# Side-chain changes in a minibinder against a DUF4276 family protein

The target was a DUF4276 family protein.

Target sequence: MGYKLLFILIEGNDDERFFKGVVESSFQERYSAIQFWKYADKNKKVRANFIKSINAMKADYICIGDIDDFPCITARKEKITDGFDKQITVDRIAIVIKEIEGWYLAGLDETASKMLGINKKIKTTDNVIKEHFNQLIPRGMPRSVFMRKILENYDVGVAEGKNKSFGYFRDKWMNDRNKARN

Starting binder sequence: NKQKKLEKYYEEVKKRRKKGEISDETAIIQLAVIAIQAVQKGLDGAQELIDLLIKDVKELGKKERKKFKKKAEFFLKQFGLDRILKALKKVN

Predicted complex (target, then binder):
């Protein structure tokens, strides 16, 4: 009832683009506004102070981070929490496995893949890293243009079948399947 | 339609603040976010929302105004909004 905010804390521009293009609309009925904030180039003190501001206004947040080279999600979440001077709650952290590029590719069905010049059949993106993604970019196409074209053809249902961490994120955070039942 | 939606939220925050349902601190930060979104979306009425924010900060008591002005300035700095920051710094 009133003005309810969700902050989505992301590492960089590729993350922000993905979440704006794919995820933001799933929150529109639950929140009055969605605000993005890039944390990667902020020091620990700035990060902690920003969380305190979110809490002071009674807003919600979701912090997005990739698995990096950590052996498990729990260890990675603990490292992220330390980077916010322990001001962030671990159950508000969502982990991308392996990297955001895998979430981008996961949304392409066979038709969309061919339109983008991707002839390789990709059954899963769980192990995709930036190098694999960059090898798929058509010659002469800027990386950011390729990413935007992916999002123009993105299918969330396809994505959850191709990337397990995205599927978990959708089930936990997006709540977009339950709208059809009403 | 985006402009009218943000104006509606602005009035809702002010009403809840006046009724005591949210604290002055919560209200001022929420109003600042509304102004941020209007600027980020390039809305024609963004300046009007900035002006309203400045007026609402001036309504605070002298000690509260200084404290919450500092918190709002930190928050606005994170989004690079010099236009709002410059206006807010002139209060007091």

All structures and effects on binding were computed, not measured, and may be mistaken.

## Variant 1: Glu25→Trp and Gln30→Ile

In the binder's second helix, Glu25 grazed target Ala56, while Gln30 lay against target Tyr3 and hydrogen-bonded to the backbone of target Met57. Changing both was predicted to impair binding, so the starting design remained the baseline. The complex could not be modelled reliably, leaving no contacts to interpret.

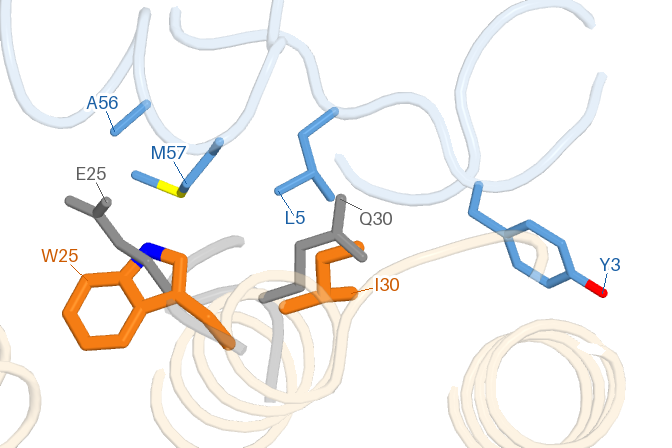
Gln30→Ile and Glu25→Trp, with old side chains gray, new ones orange, and target Tyr3, Leu5, Ala56 and Met57 blue. Dashes in these pictures mark polar contacts in a single prediction; some don't hold up in repeat predictions, and the text doesn't count them.

## Variant 2: Glu12→Tyr and Phe79→Met

Glu12, in the binder's first helix, brushed target Gly2 and Tyr3; Phe79, in the fourth, contacted target Gln35, Trp37 and Phe50. Predicted binding was about the same, and neither change was kept. Tyr12 covered target Met1, Gly2 and Tyr3, while Met79 lacked the Trp37 contact, so a gain may have offset a loss.

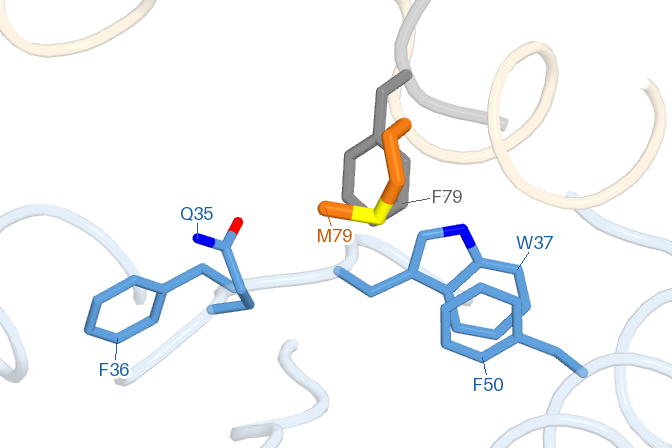
Phe79→Met beside target Gln35, Phe36, Trp37 and Phe50.

## Variant 3: Ile29→Thr and Phe75→Tyr

Binder Ile29 touched target Met57, and Phe75, in the fourth helix, sat among target Phe7, Phe50, Ser53 and Met57. This pair was expected to hurt and was dropped. No dependable bound structure emerged, though both changes added hydroxyl groups, which may have suited this largely nonpolar patch poorly.

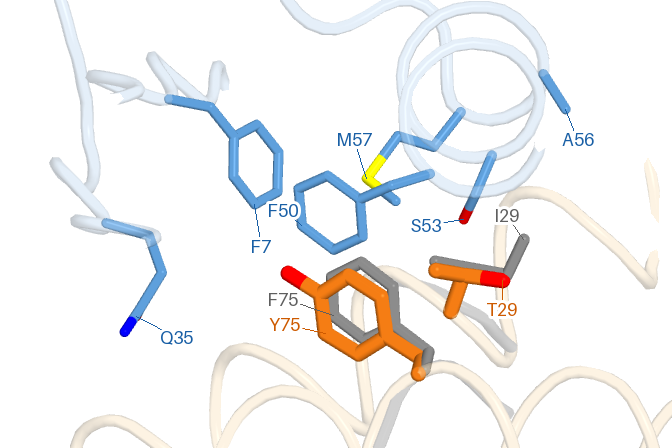
Phe75→Tyr and Ile29→Thr near target Phe7, Phe50, Ser53 and Met57.

## Variant 4: Thr26→Val and Ile29→Leu

Both second-helix residues rested on target Met57, and Thr26 also hydrogen-bonded to the backbone of target Ala56. The variant was predicted to improve binding greatly and became the baseline. Val26 gave up the hydrogen bond and touched target Met57 and Lys58, while Leu29 reached both Ala56 and Met57. Better nonpolar packing was a plausible cause, but neither change was tested alone.

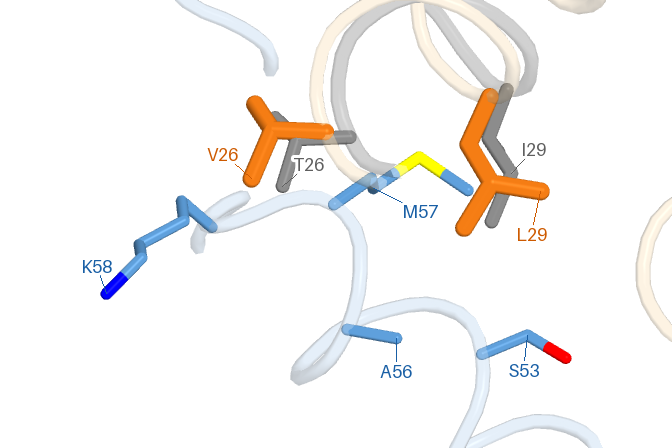
Thr26→Val and Ile29→Leu with target Ser53, Ala56, Met57 and Lys58.

## Variant 5: Lys5→His and Ile34→Val

Lys5, in the first helix, scarcely reached target Ser32, and Ile34, in the second, leaned on target Tyr3. The changes were expected to hurt, so the baseline stood. His5 gained a hydrogen bond to the Ser32 backbone, but binder positions 13, 30 and 34 all lost their packing against Tyr3. Shortening residue 34 may have loosened this cluster.

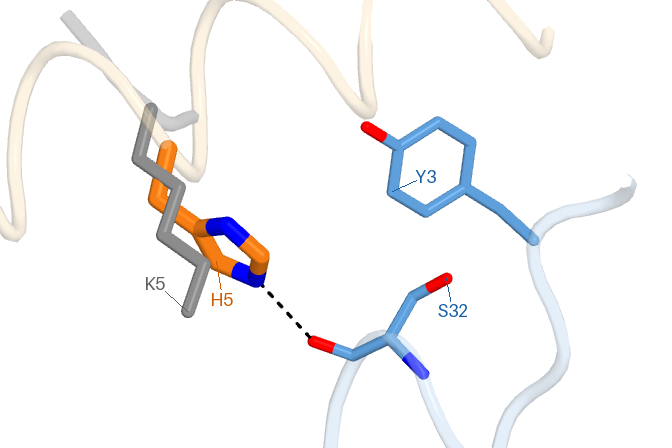
Lys5→His near target Tyr3 and Ser32.

## Variant 6: Gln30→Ile and Gln40→Arg

Binder Gln30 contacted target Tyr3 and the Met57 backbone; farther along the helix, Gln40 hydrogen-bonded to target Gln35. Replacing them was predicted to impair binding severely, and the variant was discarded. Ile30 touched Met57, and Arg40 only skimmed target Glu16 and Gln35. The lost hydrogen bonds probably mattered, since an isoleucine side chain cannot form any.

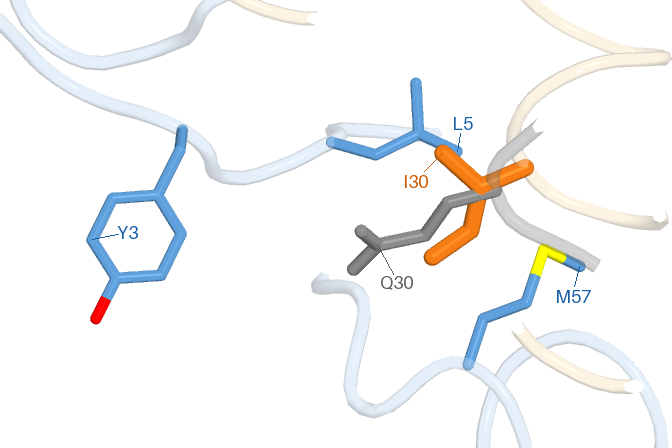
Gln30→Ile among target Tyr3, Leu5 and Met57.

## Variant 7: Ile34→Met and Gln78→Phe

Binder Ile34 met target Tyr3, while Gln78, in the fourth helix, lay against target Trp37 and Phe50. The combination was expected to hurt and was not kept. Met34 still touched Tyr3, and Phe78 added target Lys42 and Val46 to the existing partners, so the contacts did not explain the result.

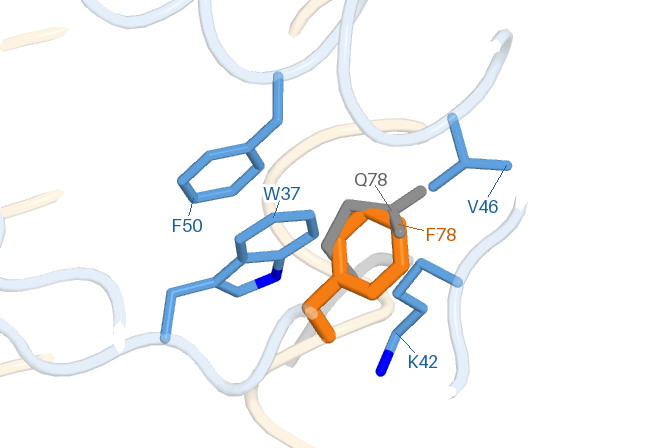
Gln78→Phe with target Trp37, Lys42, Val46 and Phe50.

## Variant 8: Phe75→Pro and Gln78→Ile

Binder Phe75 occupied the patch around target Phe7, Phe50 and Met57, and Gln78 adjoined target Trp37 and Phe50. These changes were predicted to impair binding sharply and were rejected. The binder could not be placed with confidence. Proline removed an aromatic ring and, lacking a backbone amide hydrogen, may also have disrupted the helix.

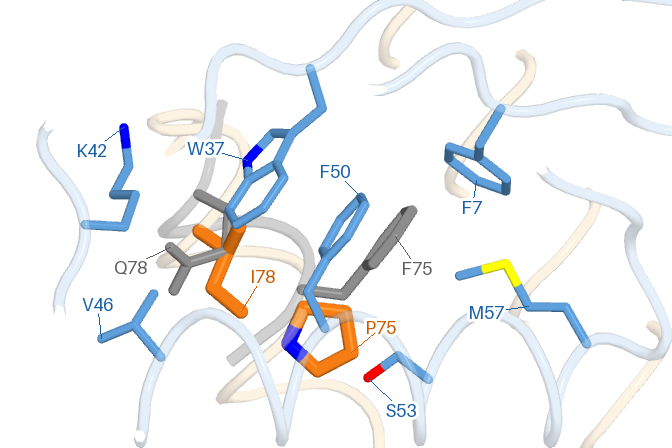
Gln78→Ile and Phe75→Pro near target Phe7, Trp37, Phe50 and Met57.

## Variant 9: Tyr9→Lys and Gln37→Glu

First-helix Tyr9 touched target Tyr3 and Ser32, and second-helix Gln37 hydrogen-bonded to the backbone of target Ile34. The baseline stayed, as the pair was expected to hurt. Lys9 kept both partners and bonded to the Ser32 backbone, but Glu37 made only glancing contacts. Unlike glutamine, charged glutamate cannot donate a hydrogen bond, which may have been the cost.

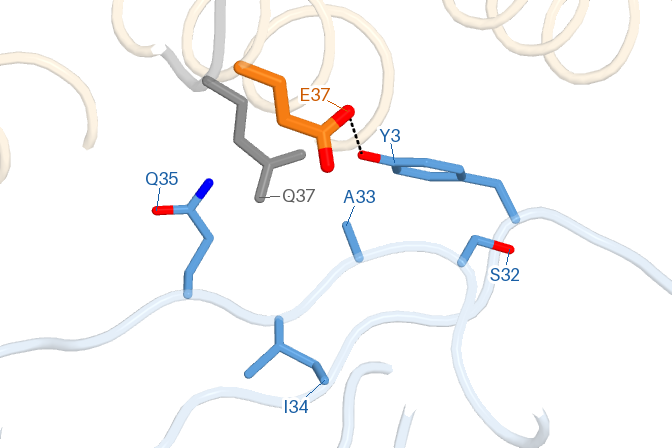
Gln37→Glu beside target Tyr3, Ala33, Ile34 and Gln35.

## Variant 10: Glu12→Tyr and Val26→Thr

In the baseline, binder Glu12 touched target Gly2, and Val26 touched target Met57 and Lys58. Together the changes were expected to help, and both were carried forward. Tyr12 spread over target Met1, Gly2 and Tyr3 and hydrogen-bonded to the Met1 backbone, while Thr26 regained its bond to target Ala56. Binder Lys8 and Tyr9 also reached Met1, and binder Glu25 settled against Ala56. Wider coverage of the target's N-terminus may have contributed, although Tyr12 had brought no net gain alongside Met79.

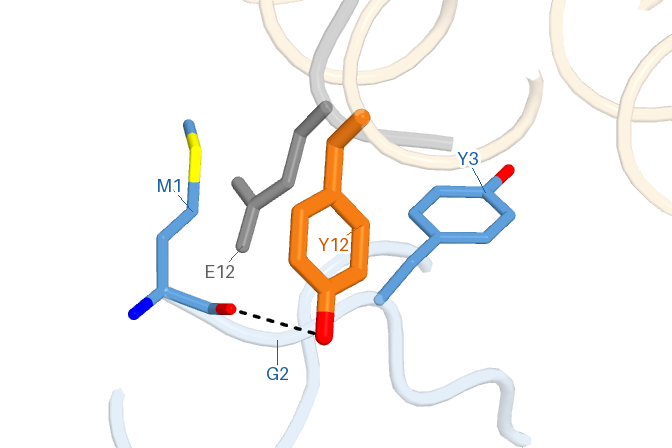
Glu12→Tyr with target Met1, Gly2 and Tyr3.

## Variant 11: Ile34→Ala and Gln78→Glu

Binder Ile34 rested against target Tyr3, and Gln78 against target Trp37 and Phe50. This variant was expected to hurt badly and was set aside. Glu78 kept its neighbours and formed a salt bridge with target Lys42, but Ala34 lost Tyr3, and the first helix's hold on target Met1 loosened. The new charge pair apparently could not make up for the lost packing.

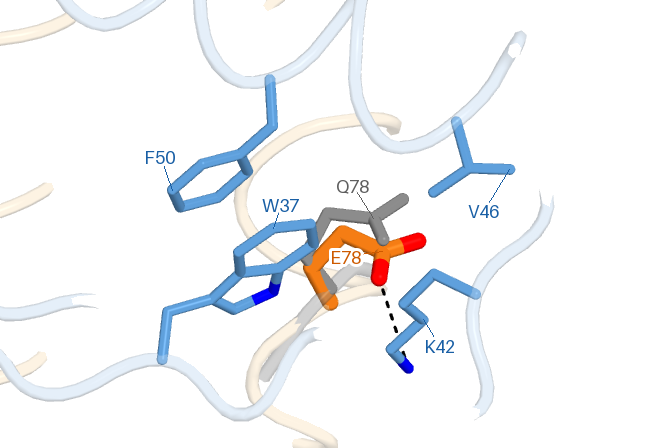
Gln78→Glu near target Trp37, Lys42, Val46 and Phe50.

## Variant 12: Lys8→Phe and Thr26→Phe

Binder Lys8 contacted target Met1, while Thr26 engaged target Ala56 and Met57. The two phenylalanines were predicted to impair binding and were not retained. Phe8 found no lasting partner, and binder Tyr9 and Tyr12 stopped packing against Met1. Phe26 touched target Met57 and Lys58 as valine had, suggesting that its bulk or the losses at Met1 mattered more than its missing hydrogen bond.

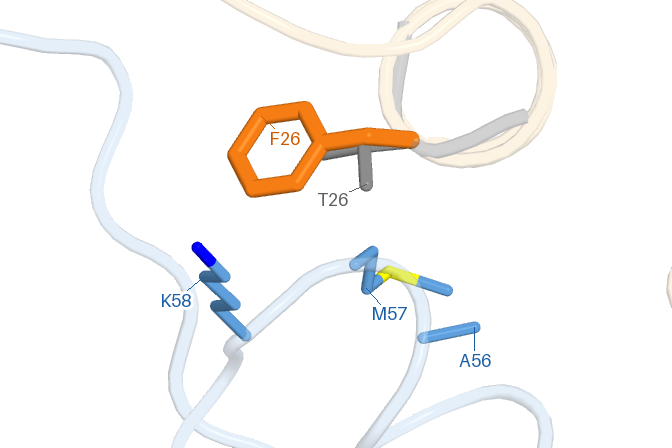
Thr26→Phe beside target Ala56, Met57 and Lys58.

## Variant 13: Val13→Ser and Glu25→Ala

Val13, in the first helix, touched target Tyr3, and binder Glu25 touched target Ala56. Shrinking both was expected to hurt, leaving the baseline in place. Ser13 still met Tyr3, but binder Ala25 and Leu29 lost Ala56. Poorer packing there, or a polar serine beside the aromatic ring, may have outweighed new contacts made by binder Gln30.

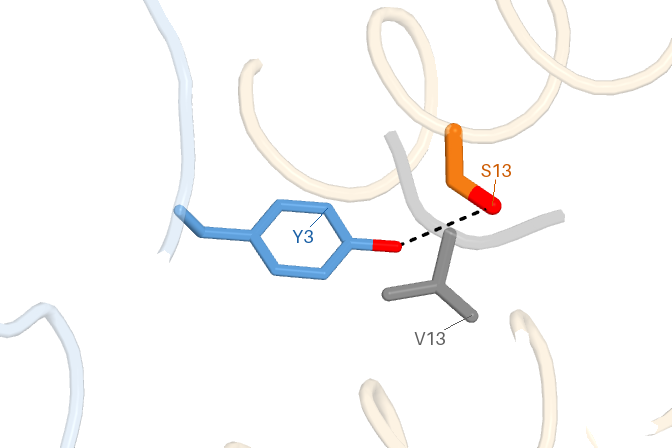
Val13→Ser next to target Tyr3.

## Variant 14: Leu31→Met and Leu81→Ala

Neither Leu31, in the second helix, nor Leu81, in a binder loop, touched the target consistently. The changes were predicted to improve binding, giving a new baseline. The new residues also stayed off the interface, yet binder Gln37 and the backbone of binder Ile34 gained hydrogen bonds to target Tyr3. Gln37 lost a bond to target Gln35, and binder Phe79 lost target Trp37. Any benefit was probably indirect, perhaps through repacking within the binder.

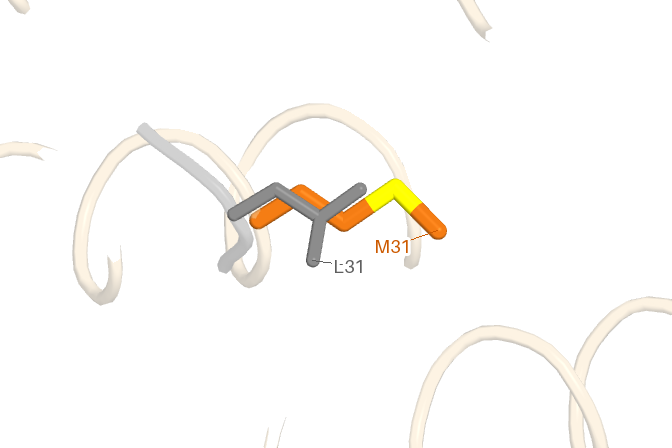
Leu31→Met, with no target residue near enough to be drawn.

## Variant 15: Gln30→Trp and Phe79→Tyr

Binder Gln30 bridged target Tyr3 and the Met57 backbone, and Phe79 contacted target Phe7, Gln35 and Phe50. The pair was expected to make little difference and was not adopted. Trp30 preserved the Met57 hydrogen bond, possibly explaining why it fared better than isoleucine. Tyr79 bonded to the backbone of target Phe36, but the newly acquired bonds to Tyr3 disappeared.

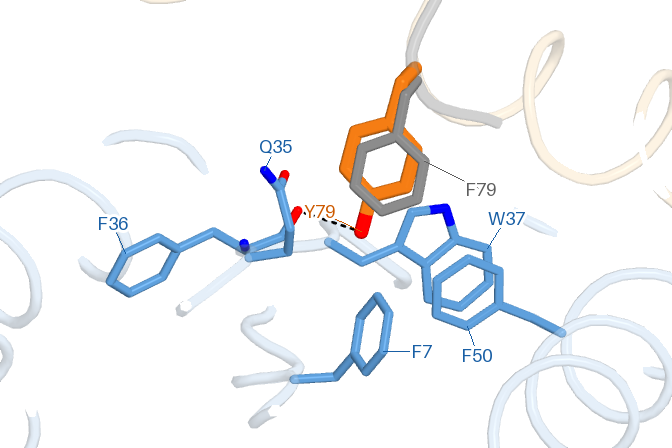
Phe79→Tyr among target Phe7, Gln35, Phe36, Trp37 and Phe50.

## Variant 16: Thr26→Gln and Asp82→Glu

Binder Thr26 hydrogen-bonded to target Ala56 and touched Met57; Asp82, in the fifth helix, had no stable target partner. Predicted binding hardly moved, and the baseline was retained. Gln26 contacted target Met57 and Lys58, while Glu82 remained uninvolved. The Ala56 hydrogen bond again appeared dispensable.

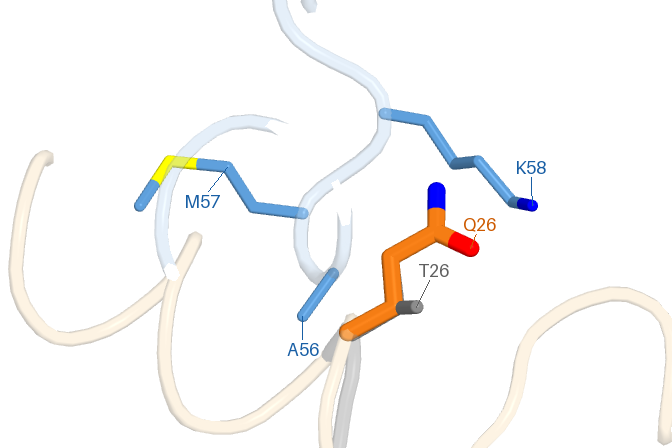
Thr26→Gln with target Ala56, Met57 and Lys58.

## The best design and what the predictions favored

Variant 14 was the best overall and was predicted to bind far better than the starting design. It carried Glu12→Tyr, Ile29→Leu, Leu31→Met and Leu81→Ala.

Final binder sequence: NKQKKLEKYYEYVKKRRKKGEISDETAILQMAVIAIQAVQKGLDGAQELIDLLIKDVKELGKKERKKFKKKAEFFLKQFGADRILKALKKVN

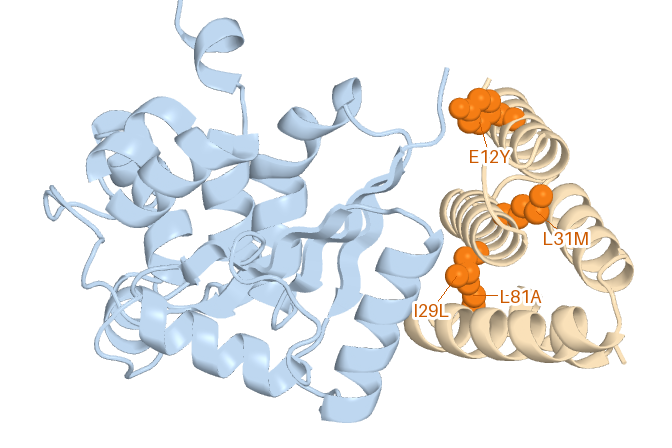
The final complex, with the target pale blue, the binder pale orange and side chains that differ from the start as orange spheres.

Because changes came in pairs, preferences at single positions remained inferences. Around target Tyr3 and the N-terminus, the predictions favored tyrosines at binder positions 9 and 12, with nonpolar Val13 and Ile34. Around target Ala56 and Met57, they favored leucine at 29, supported by binder Val33, and accepted threonine, valine or glutamine at 26. Hydrogen-bond donors suited 30 and 37, and glutamine suited 40. Binder Phe74, Phe75, Gln78 and Phe79 covered the patch around target Phe50, with methionine or tyrosine tolerated at 79.

The predictions disfavored variants with a shorter side chain at 34, isoleucine at 30, glutamate at 37, phenylalanine at 26, or replacements for Phe75 or Gln78. Preserving the packing around target Tyr3, Phe50 and Met57 appeared to matter more than adding a hydrogen bond or salt bridge elsewhere.